Interviewer: A lone tyrosine sits among lysines at this site on our target, the archaeal large ribosomal subunit protein uL24.

The target sequence is: MVTSSQPRKQRKYRYNAPLHIKSKFMTANLSEDLKKKYSKRSARVIVGDVVKIMRGDHAGTEGKVREVDVKREHVTVEGVSVAKADGKEEARPIHPSNLMITKLNLEDEKRVASLERK

The starting antibody Fv is: VH: QVQLVQSGAEVKKPGSSVKVSCKASGYTSTRYLINWVRQAPGQGLEWMGWINMYSGYTYYNPKFKGRVTITADKSTSTAYMELSSLRSEDTAVYYCARERILRGMKYWGQGTTVTVSS VL: DIVMTQSPDSLAVSLGERATINCRSSQSDDDPFNSWGLEWYQQKPGQPPKLLIYKASKRHSGVPDRFSGSGSGTDFTLTISSLQAEDVAVYYCFHNDVSTGTFGGGTKVEIK

Folding the sequences together gives this model.
């Protein structure tokens, strides 16, 4: 019958959202040192960030973010690949929820300002 | 205008402790770190630690081996630095400096001279 | 632990001439975070330090145009394009890391 939460509508909203809304789903937790310094728990992952993989086959591996795919909600990390059936290596797409940011890419002043919150 | 006013000069015996205060006045609308920096006579600058005035988190230069404690009273916008087990080589001018995160230490206190002698 | 090495220890420059101060980080060349936390400070006798440059190359407001910062990787430079009498001071680089900070040893600039 009628549900109070209506999970179908929640999934449709996220799926059809404009890119600026979808980019909010690209967040990863900050390392403990970063949380202490910036008083923030998480940040949107961008190219050039250094991340540690927290779960899965590559857990514990640290590397620089190479690509961010907001539509698919995946990133790729330097040195993180899977072997294909033909023996070739392919970059493994990783969801930001499996990442921890250990160093922030701070080249963009807008990102620096966002971390400071004025 | 932001000003940092430090407590007055102190003369201490070896083995004792000193607690230097740093009161911020003026504009305080954003999150800040208070850094503590010292300078022995004729020597360079030495970073001691910071406190995040919003969260209360601290980080210390391990050179001081737990002898330094940085605290804050947010209601008075005052930071404190306590250095224990004083030695003659702790004779220095001690500065506090307010940092906007990754924008540098713009505002400096006037300095507090601490002399450790028998 | 990061070590910041400044050179030279002292520098004598004629008025109106260029002064160049170098700072090297012990961190790896390929770490872009060296430049993002790289700051320059000026200190005159009996005064607290004064911020000149942050983020390796960004001039703090009110700092004269003759001061500029450059460099990347592990090697950074503070340049005073035309030295003025009021620029006589000790200059420090500072590496502002996530957790810690480290000052260079300082460079004393004098009029020749």
């Amino acid at each position: 019958m009628v549900t109070s939460s209506q999970p179908r509508k929640q999934r449709k909203y996220r799926y059809n959202a404009p890119l600026h809304i979808k980019s909010k789903f690209m967040t990863a937790n900050l390392s403990e040192d970063l949380k202490k310094k910036y008083s923030k728990r998480s940040a949107r992952v961008i190219v050039g960030d250094v991340v540690k993989i927290m779960r899965g086959d590559h857990a514990g591996t640290e590397g620089k973010v190479r690509e961010v795919d907001v539509k698919r909600e995946h990133v790729t990390v330097e040195g993180v690949s899977v072997a294909k059936a033909d023996g070739k290596e392919e970059a493994r797409p990783i969801h930001p929820s499996n990442l921890m940011i250990t160093k922030l890419n701070l080249e963009d002043e807008k990102r620096v300002a966002s971390l400071e919150r004025k | 205008q932001v000003q940092l006013v430090q407590s007055g000069a102190e003369v201490k015996k070896p083995g004792s402790s000193v607690k230097v205060s740093c009161k911020a006045s003026g504009y305080t609308s954003t999150r800040y770190l208070i850094n503590w920096v010292r300078q022995a006579p004729g020597q360079g600058l030495e970073w001691m630690g910071w406190i995040n005035m919003y969260s209360g988190y601290t980080y210390y230069n391990p050179k001081f081996k737990g002898r330094v404690t940085i605290t804050a009273d947010k209601s008075t916008s005052t930071a404190y630095m306590e250095l224990s087990s004083l030695r003659s080589e702790d004779t220095a001018v001690y500065y506090c400096a307010r940092e906007r995160i990754l924008r540098g230490m713009k505002y400096w206190g006037q300095g507090t001279t601490v002399t450790v002698s028998s | 632990d990061i070590v910041m090495t400044q050179s030279p220890d002292s520098l004598a420059v004629s008025l109106g001439e260029r002064a160049t101060i170098n700072c090297r980080s012990s961190q790896s060349d390929d770490d872009p975070f060296n430049s993002w936390g790289l700051e320059w400070y000026q200190q005159k006798p009996g005064q607290p330090p004064k911020l000149l440059i942050y983020k390796a190359s960004k001039r703090h407001s009110g700092v004269p145009d003759r001061f500029s910062g450059s460099g990347s990787g592990t090697d950074f430079t503070l340049t005073i394009s035309s030295l003025q009498a009021e620029d006589v001071a000790v200059y420090y680089c500072f590496h502002n890391d996530v957790s810690t900070g480290t000052f260079g040893g300082g460079t004393k600039v004098e009029i020749k």

How should we read what follows?

Designer: The complexes are computer models, so every structure and outcome is a prediction. H: and L: mark the antibody's heavy and light chains, numbered sequentially. Unprefixed residues, like that tyrosine, Tyr38, are the target's.

Interviewer: What happens with L:tryptophan 36 to glutamine, in CDR-L1?

Designer: It ranks far higher and becomes the best design so far. The tryptophan rests against Asn105, Leu106 and Glu107. Glutamine still touches Leu106 and hydrogen-bonds to the backbone of Leu104 and Leu106, probably satisfying polar groups that the ring merely covers. L:Asp29 also gains a salt bridge with Lys103.

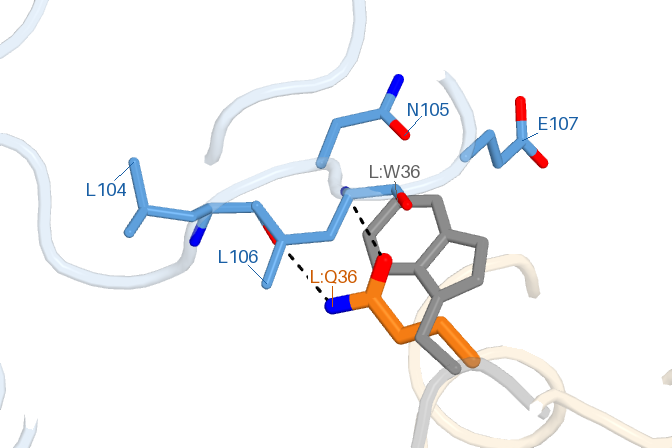
L:tryptophan 36 to glutamine beside Leu104 to Glu107, with the old side chain gray, the new one orange and target residues blue. Throughout, dashed lines are the polar contacts of just the one model drawn; the text goes by what most predictions agree on, which may be fewer bonds.

Interviewer: And H:arginine 31 to serine, in CDR-H1?

Designer: The mutation is predicted to be neutral, so arginine stays. Arginine hydrogen-bonds to the Ser39 backbone but lies against the similarly charged Lys118. Serine only grazes Glu116 and Lys118, so lost contact and relieved repulsion may cancel.

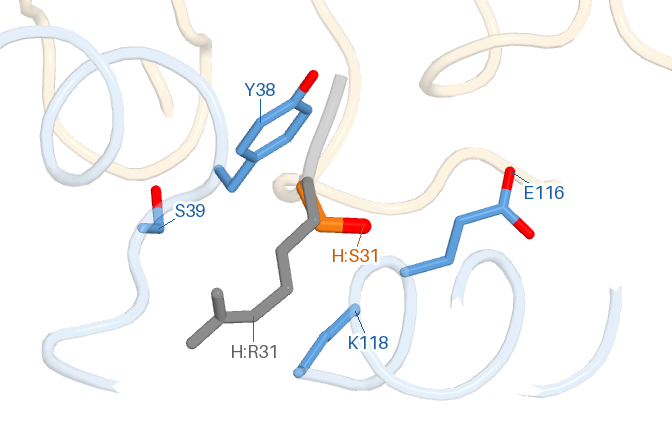
H:arginine 31 to serine, with Tyr38, Ser39, Glu116 and Lys118.

Interviewer: What about H:isoleucine 101 to histidine, in CDR-H3?

Designer: That is predicted to weaken binding and is dropped. Isoleucine nestles against Tyr38, Val112, Leu115 and Glu116, while histidine keeps only Glu116. A flat, polar ring seems a poor match for this largely hydrophobic patch.

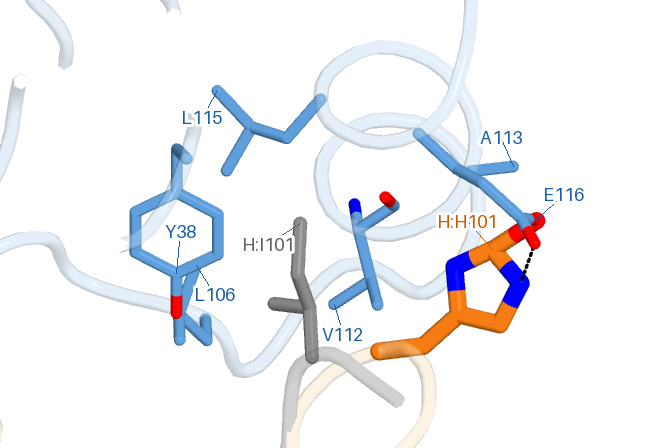
H:isoleucine 101 to histidine, with Tyr38, Val112, Leu115 and Glu116.

Interviewer: How do H:tryptophan 50 to arginine and H:tyrosine 57 to tryptophan fare together, in CDR-H2?

Designer: The pair ranks far lower, and neither is kept. H:Trp50 lies against Lys36 and Lys37, whereas arginine loses that packing and brings positive charge near Lys37. Position 57 touches Lys36 either way, and L:Val98 loses its backbone hydrogen bond to Lys37. The arginine is the likelier cause, but this round cannot separate the mutations.

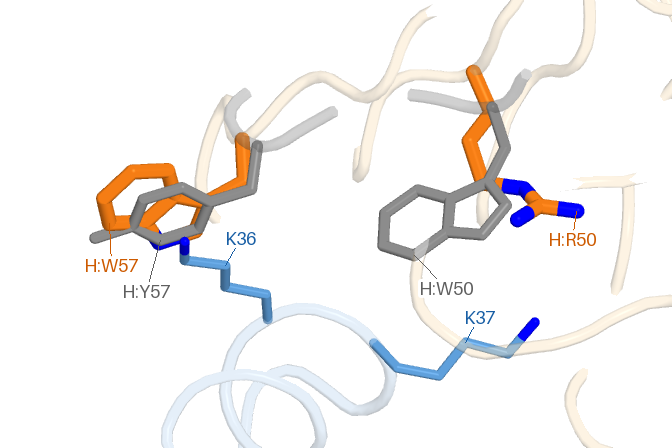
H:tryptophan 50 to arginine and H:tyrosine 57 to tryptophan, with Lys36 and Lys37.

Interviewer: In the same loop, H:tyrosine 54 to phenylalanine?

Designer: The ranking hardly moves, and tyrosine remains. Both rings lean on Ser39, suggesting that the hydroxyl adds little.

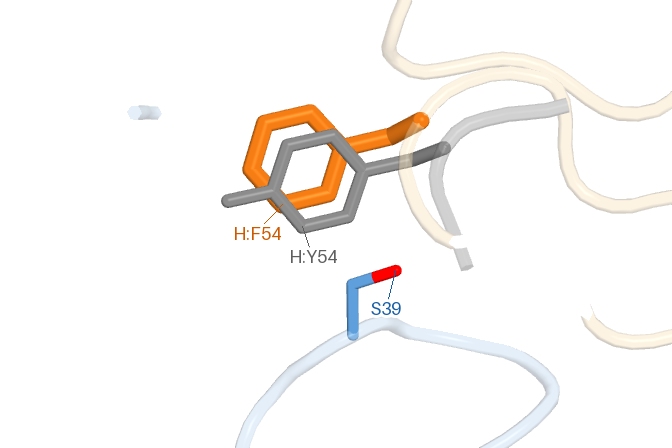
H:tyrosine 54 to phenylalanine, next to Ser39.

Interviewer: And H:tyrosine 57 to aspartate?

Designer: Predicted to strengthen binding, it joins the best design so far. Aspartate touches Lys36 as tyrosine does, and L:Ser99 gains packing against Asp33. Negative charge plausibly suits this lysine-rich helix, although no salt bridge appears, so the contacts don't fully explain the gain.

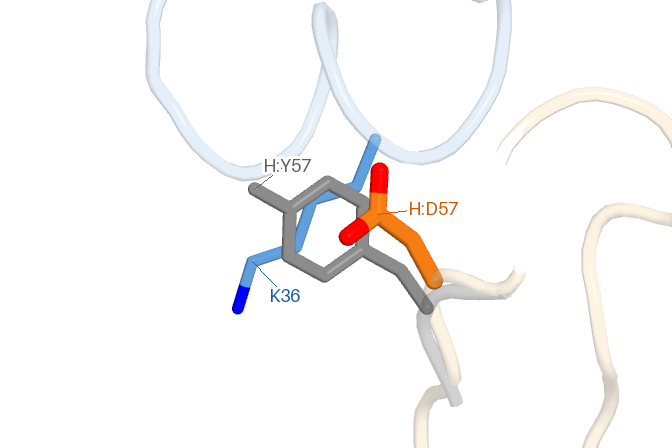
H:tyrosine 57 to aspartate, next to Lys36.

Interviewer: What does H:tyrosine 54 to glutamate do?

Designer: It ranks about level and is left out. Glutamate gives up the ring's packing and just brushes Ser39 and Lys118. Meanwhile H:Arg31 shifts its hydrogen bonding from the Ser39 backbone to that of Leu115 and Glu116, which may compensate.

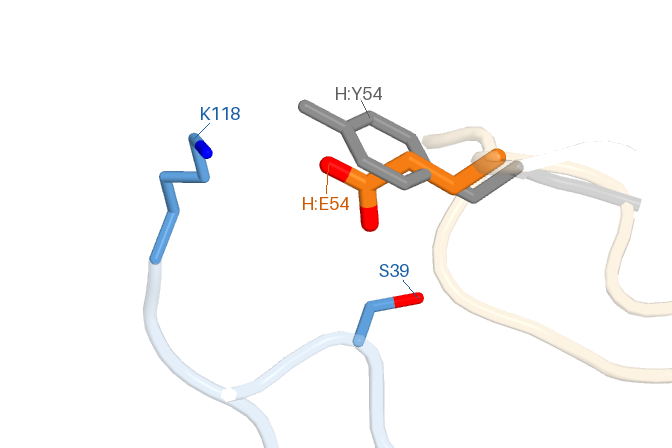
H:tyrosine 54 to glutamate, with Ser39 and Lys118.

Interviewer: What about H:leucine 102 to serine, in CDR-H3, with L:proline 32 to leucine, in CDR-L1?

Designer: Together they are predicted to be beneficial, and both enter the best design so far. Serine trades leucine's contact with Leu106 for a hydrogen bond to Tyr38. L:Leu32 settles against Asn105 and Glu107, where proline has no consistent contact. CDR-H1 also gains backbone hydrogen bonds with Glu116 and Lys118. The new polar bond, the added packing or both could be responsible.

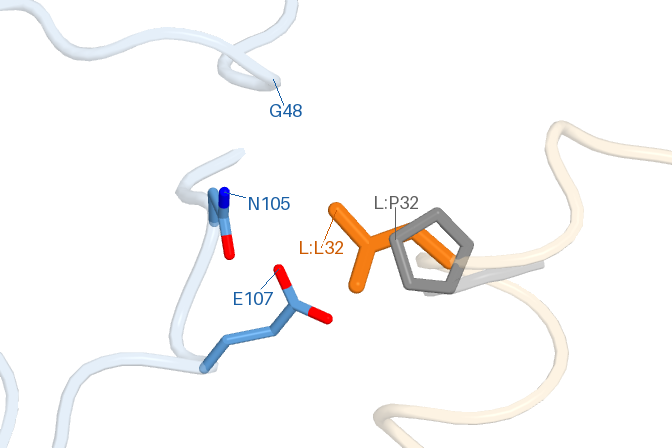
L:proline 32 to leucine, with Gly48, Asn105 and Glu107.

Interviewer: How about H:asparagine 52 to leucine, in CDR-H2?

Designer: This one ranks lower, so asparagine stays. Its amide hydrogen-bonds to Ser39 and the backbone of Lys36 and Lys37. Leucine is similar in size but can only rest on Ser39, probably leaving those polar groups unsatisfied. CDR-H1's newly gained contacts disappear too.

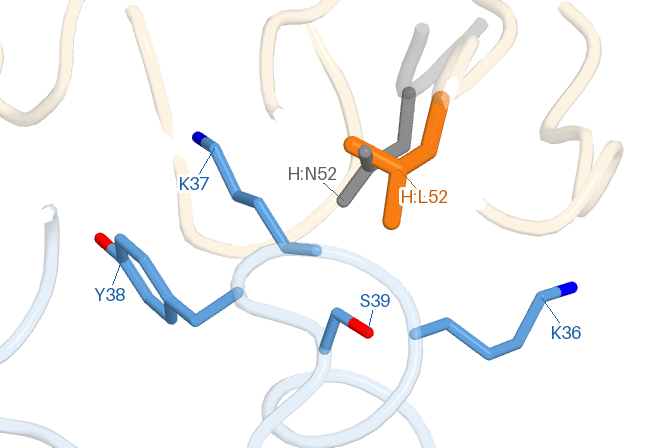
H:asparagine 52 to leucine, with Lys36, Lys37, Tyr38 and Ser39.

Interviewer: And H:tyrosine 54 to glutamate on the updated design?

Designer: Again it is predicted to be neutral and is set aside. Glutamate skims Ser39 and Lys118, and H:Arg31 loses its bond to the Ser39 backbone. The ring's packing appears dispensable.

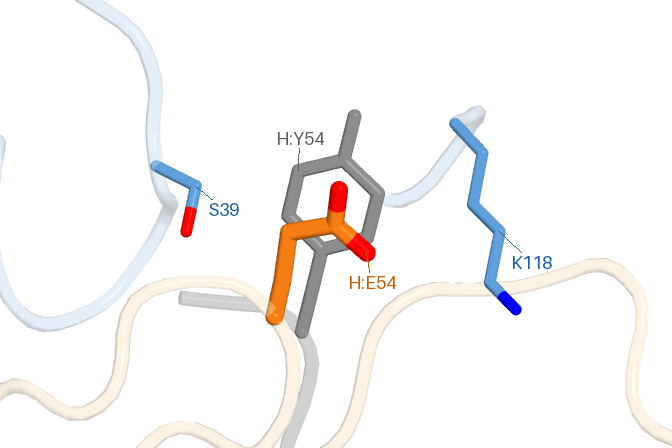
H:tyrosine 54 to glutamate in the updated design, with Ser39 and Lys118.

Interviewer: What of L:valine 98 to isoleucine, in CDR-L3?

Designer: Predicted binding is essentially unchanged, so valine is retained. Both touch Asp33 and Leu34 and hydrogen-bond to Lys37 through their own backbone. The longer isoleucine reaches Lys103, but L:Ser99 loses contact with Asp33, perhaps offsetting that.

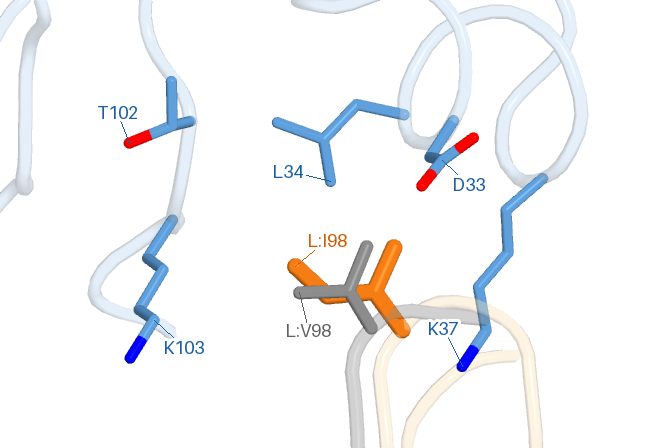
L:valine 98 to isoleucine, with Asp33, Leu34, Lys37 and Lys103.

Interviewer: Suppose L:valine 98 to isoleucine comes with H:arginine 100 to glutamate, in CDR-H3?

Designer: The combination ranks about the same and is not adopted. Isoleucine preserves valine's contacts, while glutamate replaces a salt bridge to Glu116 with a nearby like charge. The contacts don't explain that tolerance, though H:Arg103 still pairs with Glu116.

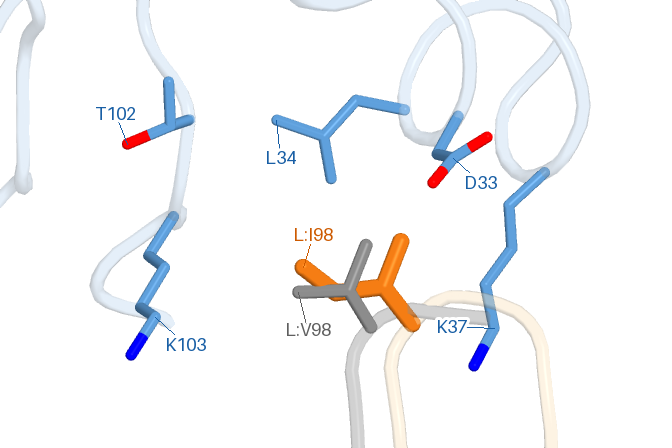
L:valine 98 to isoleucine in the paired round, with Asp33, Leu34, Lys37 and Lys103.

Interviewer: Then what about H:arginine 103 to lysine, also in CDR-H3?

Designer: A neutral result is predicted, and arginine stays. Its broad charged tip bridges to Glu109 and Glu116, whereas lysine pairs only with Glu109. With H:Arg100 still on Glu116, the lost bridge may be redundant.

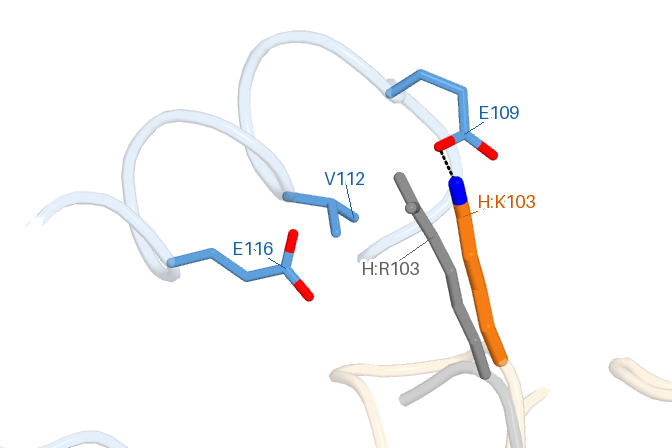
H:arginine 103 to lysine, with Glu109, Val112 and Glu116.

Interviewer: And L:aspartate 30 to threonine, in CDR-L1?

Designer: It ranks neither higher nor lower, so it isn't kept. Aspartate forms a salt bridge with Lys64, and threonine makes no lasting contact. Surface charge pairs compete with water, which may be why this one matters little.

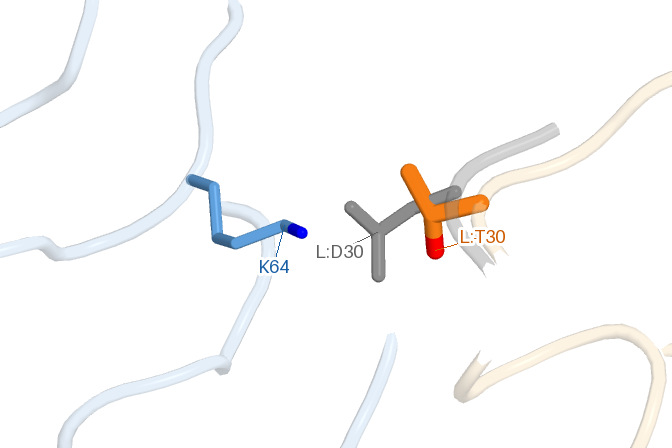
L:aspartate 30 to threonine, near Lys64.

Interviewer: How does H:arginine 31 to asparagine fare?

Designer: It is predicted to be neutral and is passed over. Arginine now hydrogen-bonds to the backbone of Tyr38, Ser39 and Arg117 and packs widely, but sits near positive Lys40. Asparagine retains only the backbone-to-backbone bond with Glu116. As with serine, shedding an unfavorable charge may balance the lost contacts.

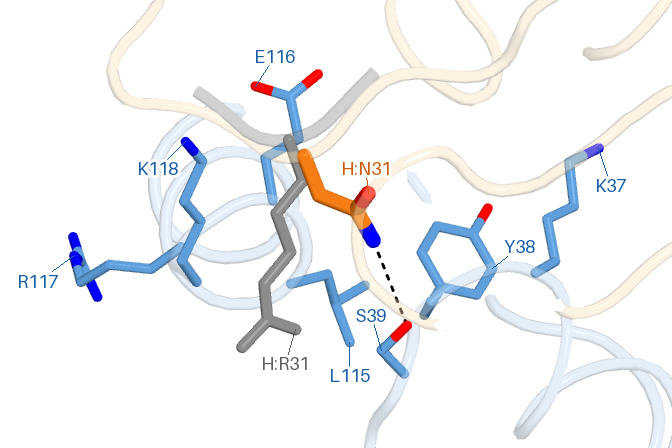
H:arginine 31 to asparagine, with Tyr38, Ser39, Glu116, Arg117 and Lys118.

Interviewer: And L:leucine 32 to phenylalanine?

Designer: The ranking holds steady, and leucine remains. Both lie against Asn105 and Glu107, so the larger ring finds no new partner. Elsewhere, H:Tyr59 loses a hydrogen bond to Asp33.

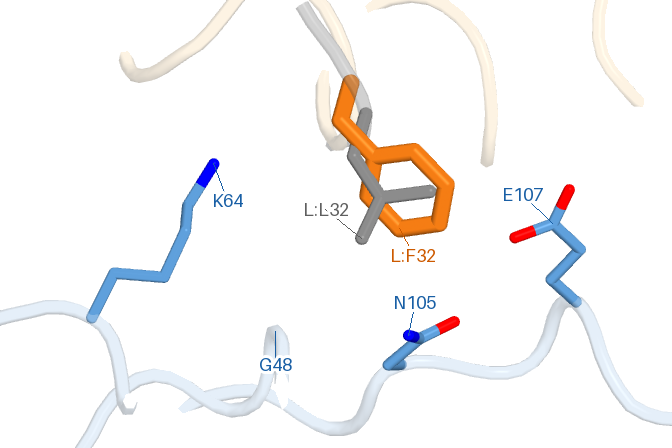
L:leucine 32 to phenylalanine, with Gly48, Lys64, Asn105 and Glu107.

Interviewer: Which design comes out best overall?

Designer: The one carrying L:Gln36, H:Asp57, H:Ser102 and L:Leu32. It ranks far higher than the start, with a confidently modeled interface.

Its sequence is: VH: QVQLVQSGAEVKKPGSSVKVSCKASGYTSTRYLINWVRQAPGQGLEWMGWINMYSGDTYYNPKFKGRVTITADKSTSTAYMELSSLRSEDTAVYYCARERISRGMKYWGQGTTVTVSS VL: DIVMTQSPDSLAVSLGERATINCRSSQSDDDLFNSQGLEWYQQKPGQPPKLLIYKASKRHSGVPDRFSGSGSGTDFTLTISSLQAEDVAVYYCFHNDVSTGTFGGGTKVEIK

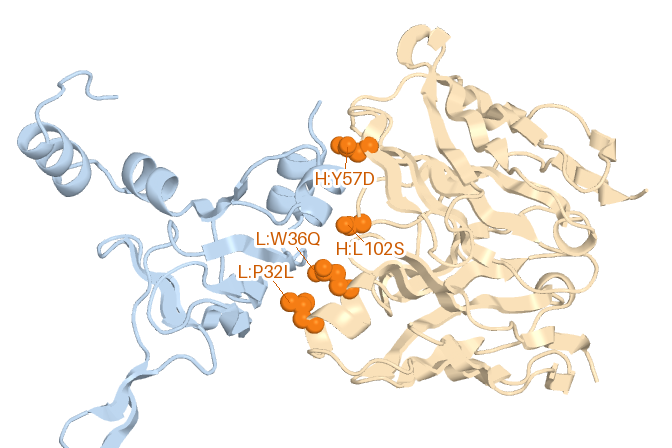
The final complex, with the target pale blue, the binder pale orange and side chains that differ from the start as orange spheres.

Interviewer: So what does this target want from a binder?

Designer: The predictions favor amides that hydrogen-bond to its backbone: L:Gln36 at Leu104 and Leu106, and H:Asn52 at Lys36 and Lys37. They favor hydrophobic H:Ile101 against Tyr38, and an acidic H:Asp57 near Lys36, with aromatic H:Trp50 retained alongside. Small, polar H:Ser102 at Tyr38 and nonpolar L:Leu32 at Asn105 and Glu107 are supported only as a pair.

H:Arg31, H:Tyr54, L:Asp30 and L:Val98 tolerate the replacements tried, as do H:Arg100 and H:Arg103, each while the other remains. The predictions argue against swapping those backbone-binding amides for hydrophobic side chains, against histidine at H:101 and, less certainly, against positive charge beside Lys37.